Interviewer: How does a binder cover exposed hydrophobic side chains when charged ones sit right beside them? That is the problem this site poses, on a Hedgehog/Intein (Hint) domain-containing protein from Roseobacteraceae.

The target is: MDTQHKLVTRDHGLQPILRVSRTRLLRSDLQTHPEFAPVVIPPDAFGPSIPGHHVRLSPNSLVLYRSPRAELYYGTNEVLVPGTVLADPMPLRRPGDSTFVYTQILMQRHELLCVEGMWVGSLFVADFNAVCADEDPKIAAALGAGPAVAARPVLTQAEARALVDQDLGKAQPDLLRDAPKHTP

The starting nanobody is: QLQLVETGGGLVKPGGSLRLSCVVSGFNVGNRVMAWVRQAPGKELEWVSTIEPGGEGTYYEDSVRGRFTISTDNAKNTLYLQMSSLKPEDTAVYYCARFELYDDDGSSWHDPWGQGTQVTVSS

The two are predicted to dock like this:
């Protein structure tokens, strides 16, 4: 038996896929915009074997993060954080490593989809997609029709980094002090 | 090799109970989001229940909440669905699946299916 056109979502069970979009990034794109390189989530980042392997995500991917501390700040213990908070960008060491295809899944609502035990947001309006829209008008049209309401509160990179650092027991984030431009 | 084998279906009267089992090989059920889905004759697939890795969360379709319980046994690499207070509307073929979007160099959201197990609730 075949399951076509549907994915299990965290909030709404099986939901139809409305569109699958692919965005190709070449080495020249990543040389101009190195911030678009994938981030690599290490094994066990969310607990034993979650993920079970290294997982590559686009830097604009939104990942579900659970924290009792988030309830105090945002009224819910579940928030969405950018992938860049959870992992370092993949280094560009070889020409072959600089060609990437990001697959984005459009659904009726912004949904949470499971990737290696993590919940990752479906297509949502994001700066990454806006940059790629200049190269492909069909992507720009699809994004204009996509969901505008996020499945959870979406934290900025600064908010997410502060929350994650506090949960790990680190000192208050350095976001409010004048950080050096180089490592000590 | 990836393989999922559903068992435990059968004929049961309304109000009765069944426990479905899904024995998995090829991956560890405790590390994946696992789900039960069902398909009644002439109908589309319907999601029934989902369990997160390590039992972190369990979720149920509204019509089965309070009657069905999803669980795993990691030592046996087996997913279960305990069904109670069964109704004629629960009649379907039940499938287990790993419903994950797996992305190591691209994306894959196509999950393998087992053969399913028939549950029939009838007087």
């Amino acid at each position: 038996m075949d399951t076509q056109h549907k994915l299990v979502t965290r909030d709404h069970g099986l939901q139809p896929i409305l569109r699958v979009s692919r965005t190709r990034l070449l080495r020249s794109d990543l040389q101009t915009h190195p911030e678009f390189a994938p981030v690599v989530i290490p094994p066990d980042a969310f607990g034993p074997s979650i993920p079970g392997h290294h997982v590559r995500l686009s830097p604009n991917s939104l990942v579900l993060y659970r924290s009792p501390r988030a309830e105090l700040y945002y009224g819910t213990n579940e928030v969405l954080v950018p992938g860049t908070v959870l992992a370092d960008p993949m280094p560009l060491r070889r020409p072959g490593d600089s060609t990437f295809v990001y697959t984005q899944i459009l659904m009726q609502r912004h949904e949470l989809l499971c990737v290696e035990g993590m919940w990752v947001g479906s297509l949502f309006v994001a700066d990454f997609n806006a940059v790629c829209a200049d190269e492909d008008p069909k992507i720009a049209a699809a994004l204009g029709a996509g969901p505008a309401v996020a499945a959870r509160p979406v934290l900025t990179q600064a908010e997410a980094r502060a929350l994650v650092d506090q949960d790990l027991g680190k000192a208050q984030p350095d976001l409010l002090r004048d950080a050096p431009k180089h490592t000590p | 090799q990836l393989q999922l084998v559903e068992t435990g279906g059968g004929l049961v009267k309304p109000g009765g109970s069944l426990r479905l089992s899904c024995v998995v090989s090829g991956f560890n059920v405790g590390n994946r989001v696992m789900a039960w889905v069902r398909q009644a004759p002439g109908k589309e697939l319907e999601w029934v229940s989902t369990i997160e890795p390590g039992g972190e969360g369990t979720y149920y379709e509204d019509s089965v909440r309070g009657r069905f319980t999803i669980s795993t046994d990691n030592a046996k690499n087996t997913l279960y669905l305990q069904m109670s207070s069964l109704k004629p509307e629960d009649t379907a073929v039940y499938y287990c699946a790993r419903f994950e979007l797996y992305d190591d160099d691209g994306s894959s959201w196509h999950d393998p299916w087992g053969q399913g197990t028939q549950v029939t609730v009838s007087s």

Designer: The nanobody's CDR3 loop lies against the target's hydrophobic strand residues, CDR2 meets target R10, R66 and W119, and CDR1 reaches target S49. Numbering is sequential along each chain. All structures and outcomes here are computed, with no measured affinities behind them.

Interviewer: Is the binder mutation E56L worth synthesizing for tighter binding?

Designer: Yes, it is predicted to bind better. In this CDR2 position, glutamate and leucine both only graze target R66. Binder P53 gains contact with target G117, while binder E100 loses its hydrogen bond to that residue's backbone. These contacts don't readily explain the gain, but E56L becomes the running best.

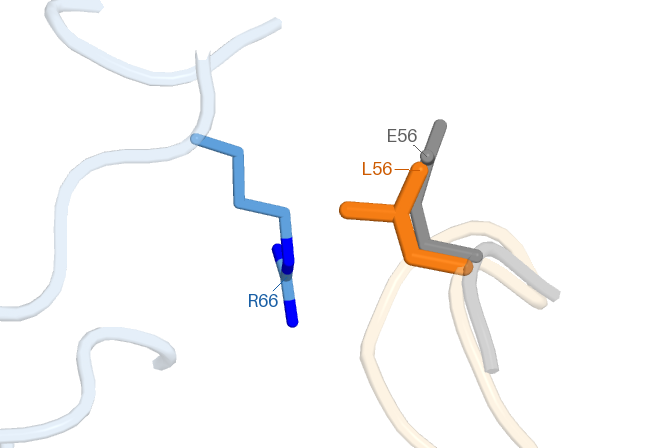
E56L beside target R66, with the old side chain gray, the new one orange and target residues blue. The close-ups each come from a single predicted structure, whose polar contacts are dashed; some don't hold up in repeat predictions, and the text doesn't count them.

Interviewer: Before I order E100Y, does it hurt binding?

Designer: Yes, predicted binding suffers badly, so E100 stays. This CDR3 glutamate hydrogen-bonds to the backbone of target E116, despite their like charges. With tyrosine, the binder has no reliable placement, perhaps because the ring fits poorly there.

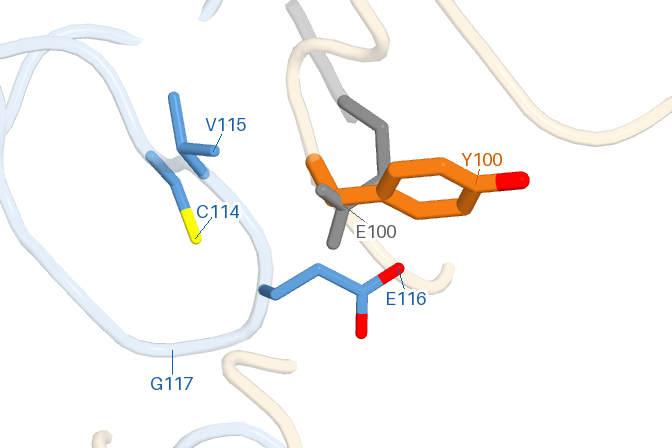
E100Y with target C114, V115, E116 and G117.

Interviewer: How does binding shift, if at all, with L101W?

Designer: It hardly shifts in the prediction, and L101 stays. Both CDR3 residues touch target I105 and V115 and pair backbone to backbone with target C114. Tryptophan trades target L113 for V120, so its extra bulk seems to add little.

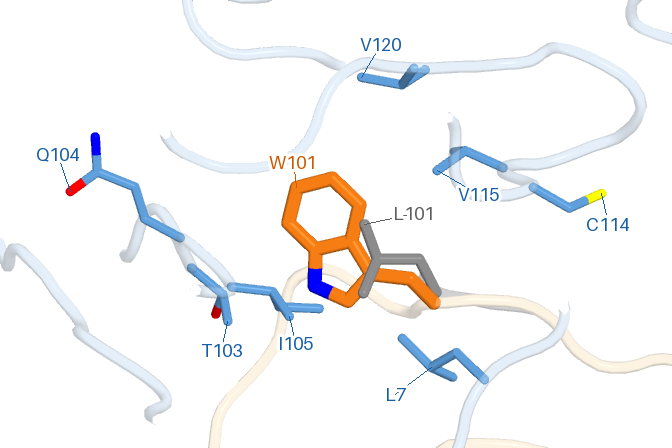
L101W with target I105, C114, V115 and V120.

Interviewer: Is E100L+W109P worth making?

Designer: No, it is predicted to bind far worse, and it is dropped. In CDR3, E100 bonds to target E116's backbone and W109 rests on target L7 and V20. The variant has no dependable pose. Losing a polar contact or constraining the loop with proline could each be responsible.

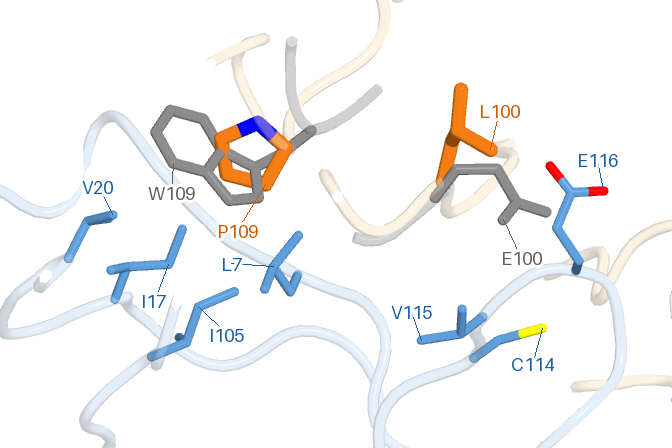
E100L+W109P with target L7, V20, V115 and E116.

Interviewer: Would F99V hurt binding?

Designer: No, it is predicted to help, and it joins the running best. Phenylalanine in this CDR3 position touches target V8 and L14, whereas valine keeps only V8. The pose shifts, and binder P53 leaves target G117. A smaller side chain may let the binder sit more comfortably.

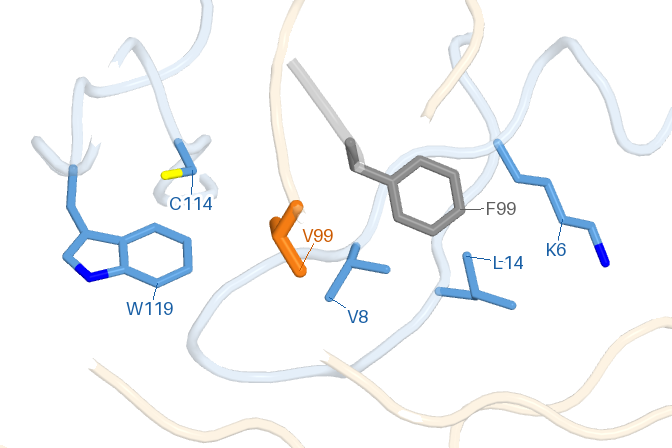
F99V with target V8, L14, C114 and W119.

Interviewer: What does E52W do to binding?

Designer: Predicted binding falls steeply, so E52 stays. This CDR2 glutamate forms salt bridges with target R10 and R66, and both hydrogen-bonds to and lies against target W119. Tryptophan yields no convincing pose, plausibly because a bulky, neutral ring cannot replace that charge pairing.

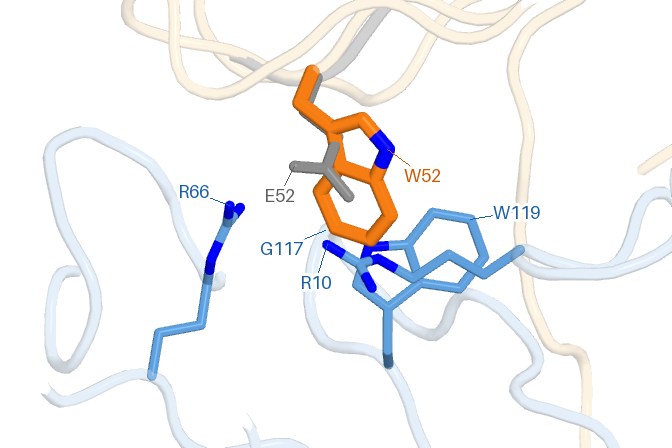
E52W laid onto the earlier pose, with target R10, R66 and W119.

Interviewer: Does N31Y+W109Q merit synthesis?

Designer: Yes, it is expected to bind better, and both mutations carry forward. In CDR1, asparagine touches target S49, while tyrosine also reaches P48, and aromatic rings often stack well on proline. In CDR3, glutamine gives up tryptophan's current contacts with target T103 and I105 and finds no lasting partner. Neither mutation can take the credit alone.

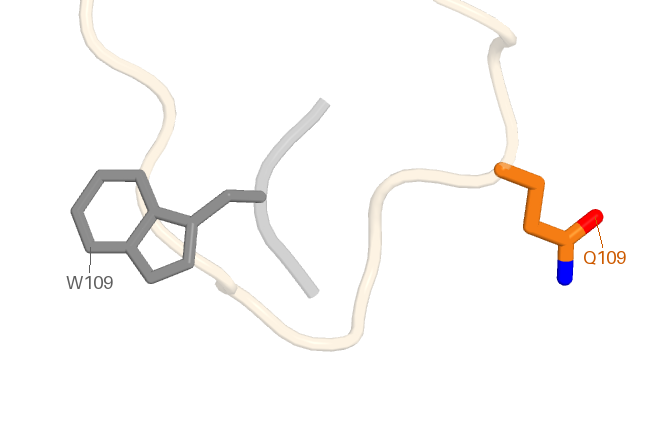
W109Q, with the old binder laid onto the new pose and no target residue close enough to draw.

Interviewer: Before D111F goes on the order sheet, does it cost any binding?

Designer: No, it is modelled as essentially neutral, and D111 stays. Neither side chain at this CDR3 position steadily engages the target, so the ring apparently has nothing to cover.

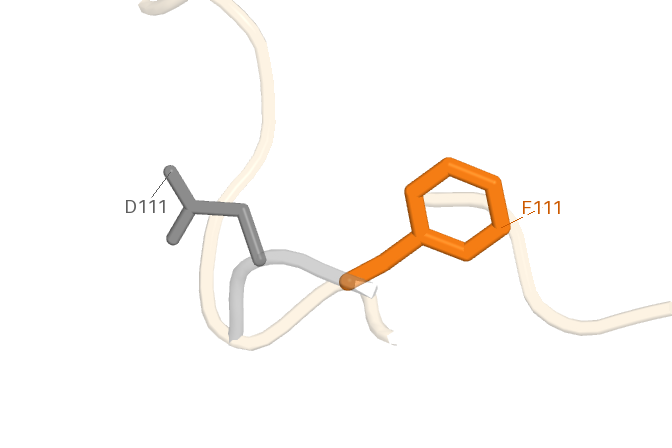
D111F, with no target residue close enough to draw.

Interviewer: Does binding move with H110K?

Designer: Predicted binding stays about level, and H110 is kept. Histidine and lysine both lack a stable target partner here in CDR3, which probably explains the indifference.

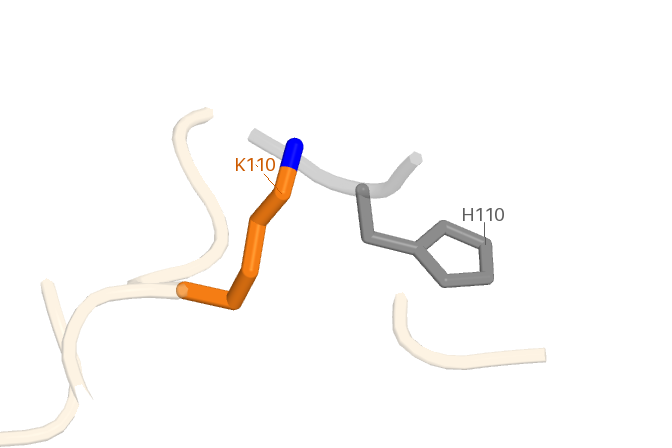
H110K, with the old binder laid onto the new pose and no target residue within drawing range.

Interviewer: Is V99F worth synthesizing?

Designer: No, it is expected to bind far worse, so V99 stays. Phenylalanine touches target L7 and L14 as well as V8, and the pose shifts. Binder R32 gains a salt bridge to target E116, and binder L45 and Y95 meet target M1. As in the earlier round at this position, more contact need not mean a better fit; the ring may force a less favorable seating.

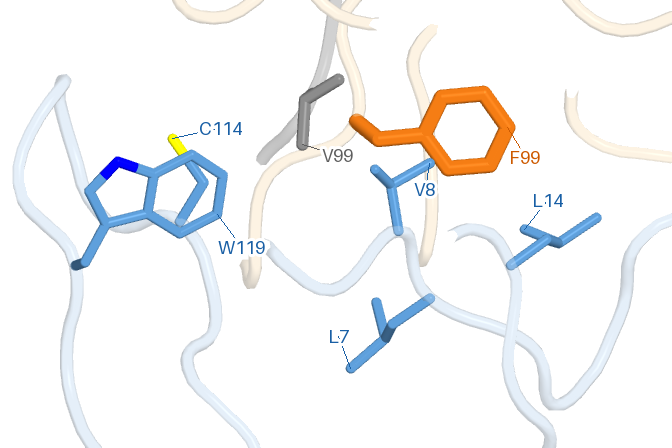
V99F with target L7, V8 and L14.

Interviewer: If I order E52L, does binding suffer?

Designer: Yes, severely in the prediction, and E52 remains. No trustworthy pose emerges. Leucine is closer to glutamate in size than tryptophan is, but cannot pair with target R10 and R66 or hydrogen-bond to W119, which suggests that polarity matters here.

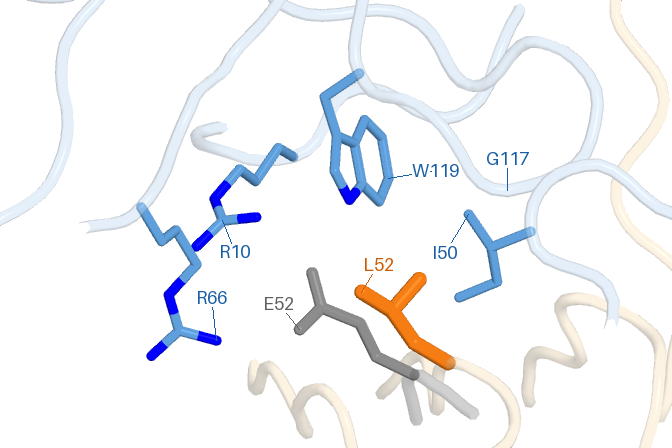
E52L with target R10, R66 and W119.

Interviewer: How does binding respond to Y59R?

Designer: It is computed to be about the same, so Y59 stays. This CDR2 tyrosine hydrogen-bonds to target R10. Arginine lies against R10, bonds to its backbone and forms a salt bridge with target D11, while binder R32 gains polar contacts with target S49 and E116. Repulsion between the new arginine and target R10 and R152 may cancel those gains.

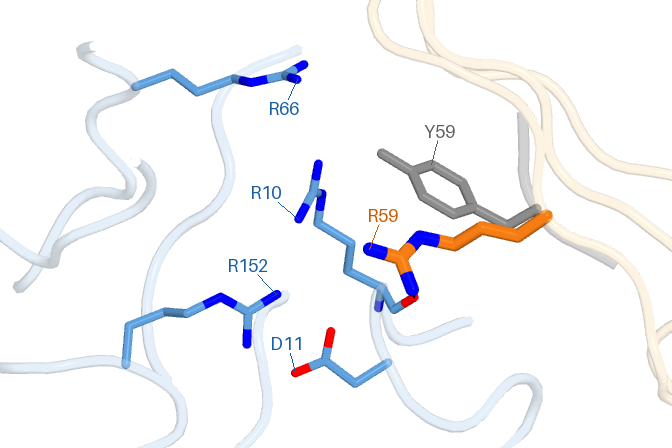
Y59R with target R10, D11, R66 and R152.

Interviewer: Would E52D be worth making?

Designer: No, predicted binding is far worse, and glutamate is retained. Aspartate keeps the salt bridges to target R10 and R66 and the hydrogen bond to W119, but no longer rests against that tryptophan. Binder V33 gains contact with target G117. Charge alone seems insufficient, and glutamate's extra methylene may supply the needed reach and packing.

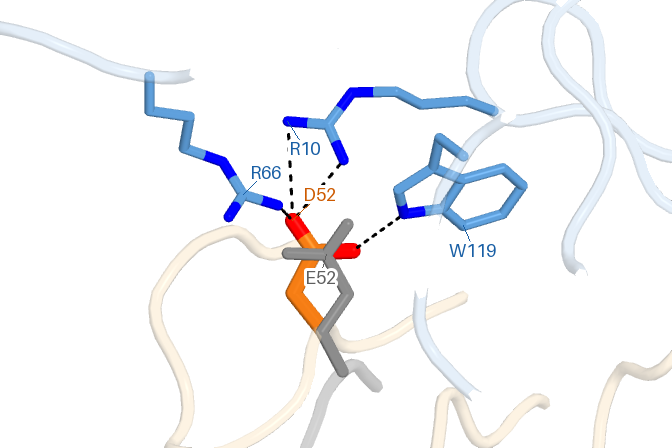
E52D with target R10, R66 and W119.

Interviewer: Does E52S harm binding?

Designer: Yes, a large loss is predicted, so E52 stays. The variant finds no reliable placement. Serine can hydrogen-bond, but it is uncharged and presumably too short to link target R10, R66 and W119.

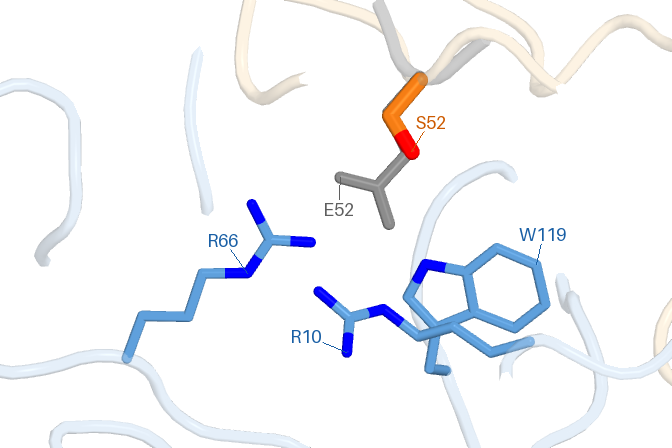
E52S laid onto the earlier pose, with target R10, R66 and W119.

Interviewer: What shift, if any, comes with Y31M+V99A?

Designer: Predicted binding shifts downward, and the pair is dropped. Methionine keeps target S49 but loses P48, while alanine, like valine, touches target V8. Binder R32 and D103 gain salt bridges to target E116 and R22, and binder V37 meets target L14, apparently without compensating. The lost ring, the smaller alanine or both could be responsible.

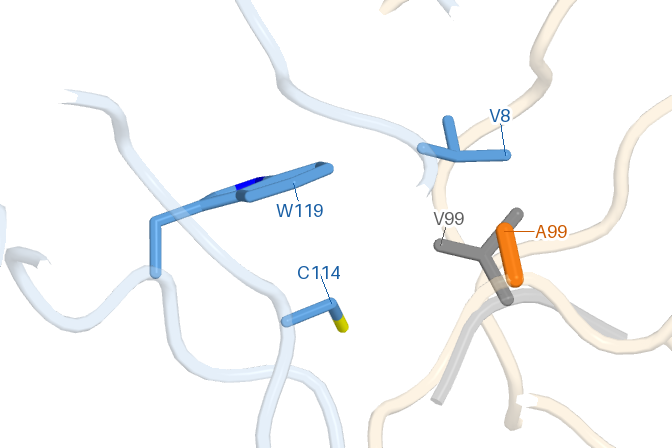
V99A with target V8, C114 and W119.

Interviewer: Is E100Y+L101V a candidate for synthesis?

Designer: No, it is predicted to bind worse, and neither mutation is kept. Tyrosine loses glutamate's contact with target V115 and its bond to the E116 backbone, merely brushing target L7 and C114. Valine keeps target L7 and the backbone bond to C114, but exchanges I105 and V115 for L113. Both may loosen CDR3's modelled hold, and this round cannot separate them.

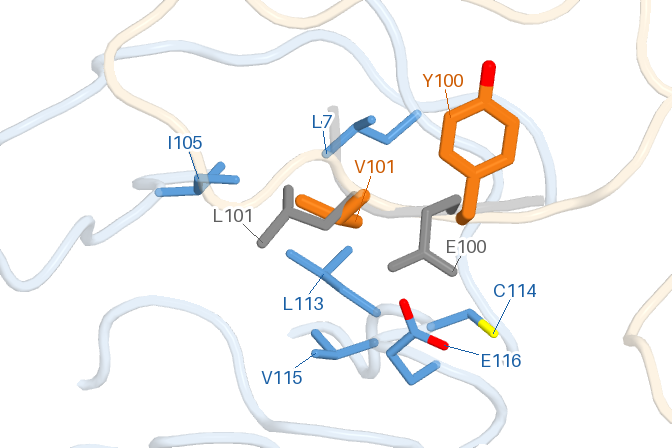
E100Y+L101V with target L7, I105, L113, C114, V115 and E116.

Interviewer: Before I order T50V+P53R, does it hurt binding?

Designer: Yes, predicted binding suffers greatly, and the running best stands. In CDR2, T50 skims target V8 and P53 sits against target I50. The variant has no credible pose. Putting a long, charged side chain in place of rigid proline beside isoleucine may be costly, though T50V could contribute.

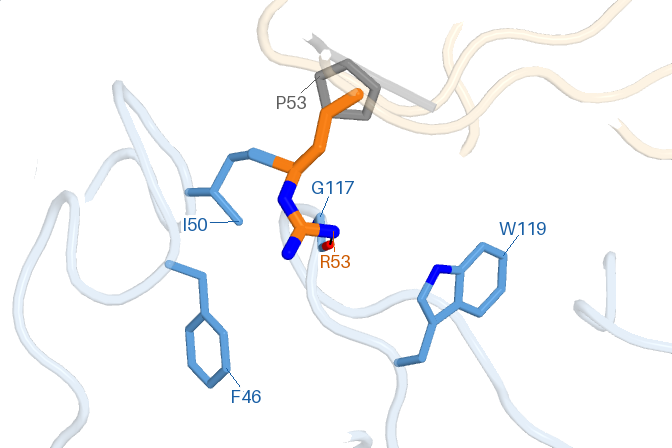
P53R with target F46, I50, G117 and W119.

Interviewer: Which design comes out best overall?

Designer: N31Y+E56L+F99V+W109Q, which is predicted to bind far better than the start, with a confidently modelled interface.

Its sequence is: QLQLVETGGGLVKPGGSLRLSCVVSGFNVGYRVMAWVRQAPGKELEWVSTIEPGGLGTYYEDSVRGRFTISTDNAKNTLYLQMSSLKPEDTAVYYCARVELYDDDGSSQHDPWGQGTQVTVSS

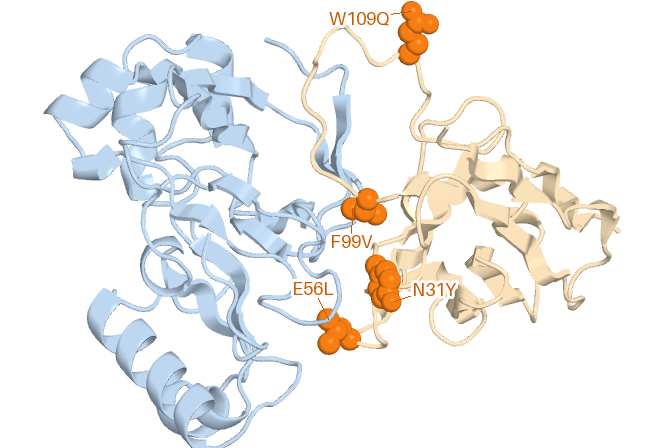
The final complex, with the target pale blue, the binder pale orange and side chains that differ from the start as orange spheres.

Interviewer: So what does this target want from a binder?

Designer: The predictions most clearly favor glutamate at binder position 52, with the charge and length to engage target R10, R66 and W119. In CDR3, they favor a compact valine at 99 against target V8, glutamate at 100 bonding to target E116's backbone, and leucine or tryptophan at 101, covering target I105 and V115 while pairing with the C114 backbone.

Around that core, they favor leucine at 56, which in the final model lies against target R66 and makes a backbone hydrogen bond with it. The best design also places Y31 on target P48 and S49, P53 on target I50, V33 on target C114 and W119, and Y59 by target R10. Its framework L45 and W47 cover target L14, and E44 pairs with target K6.

The mutations at binder 110 and 111 offer no predicted gain. The predictions argue against replacing E52, even with aspartate, against aromatic bulk at 99 or 100, and against T50V+P53R.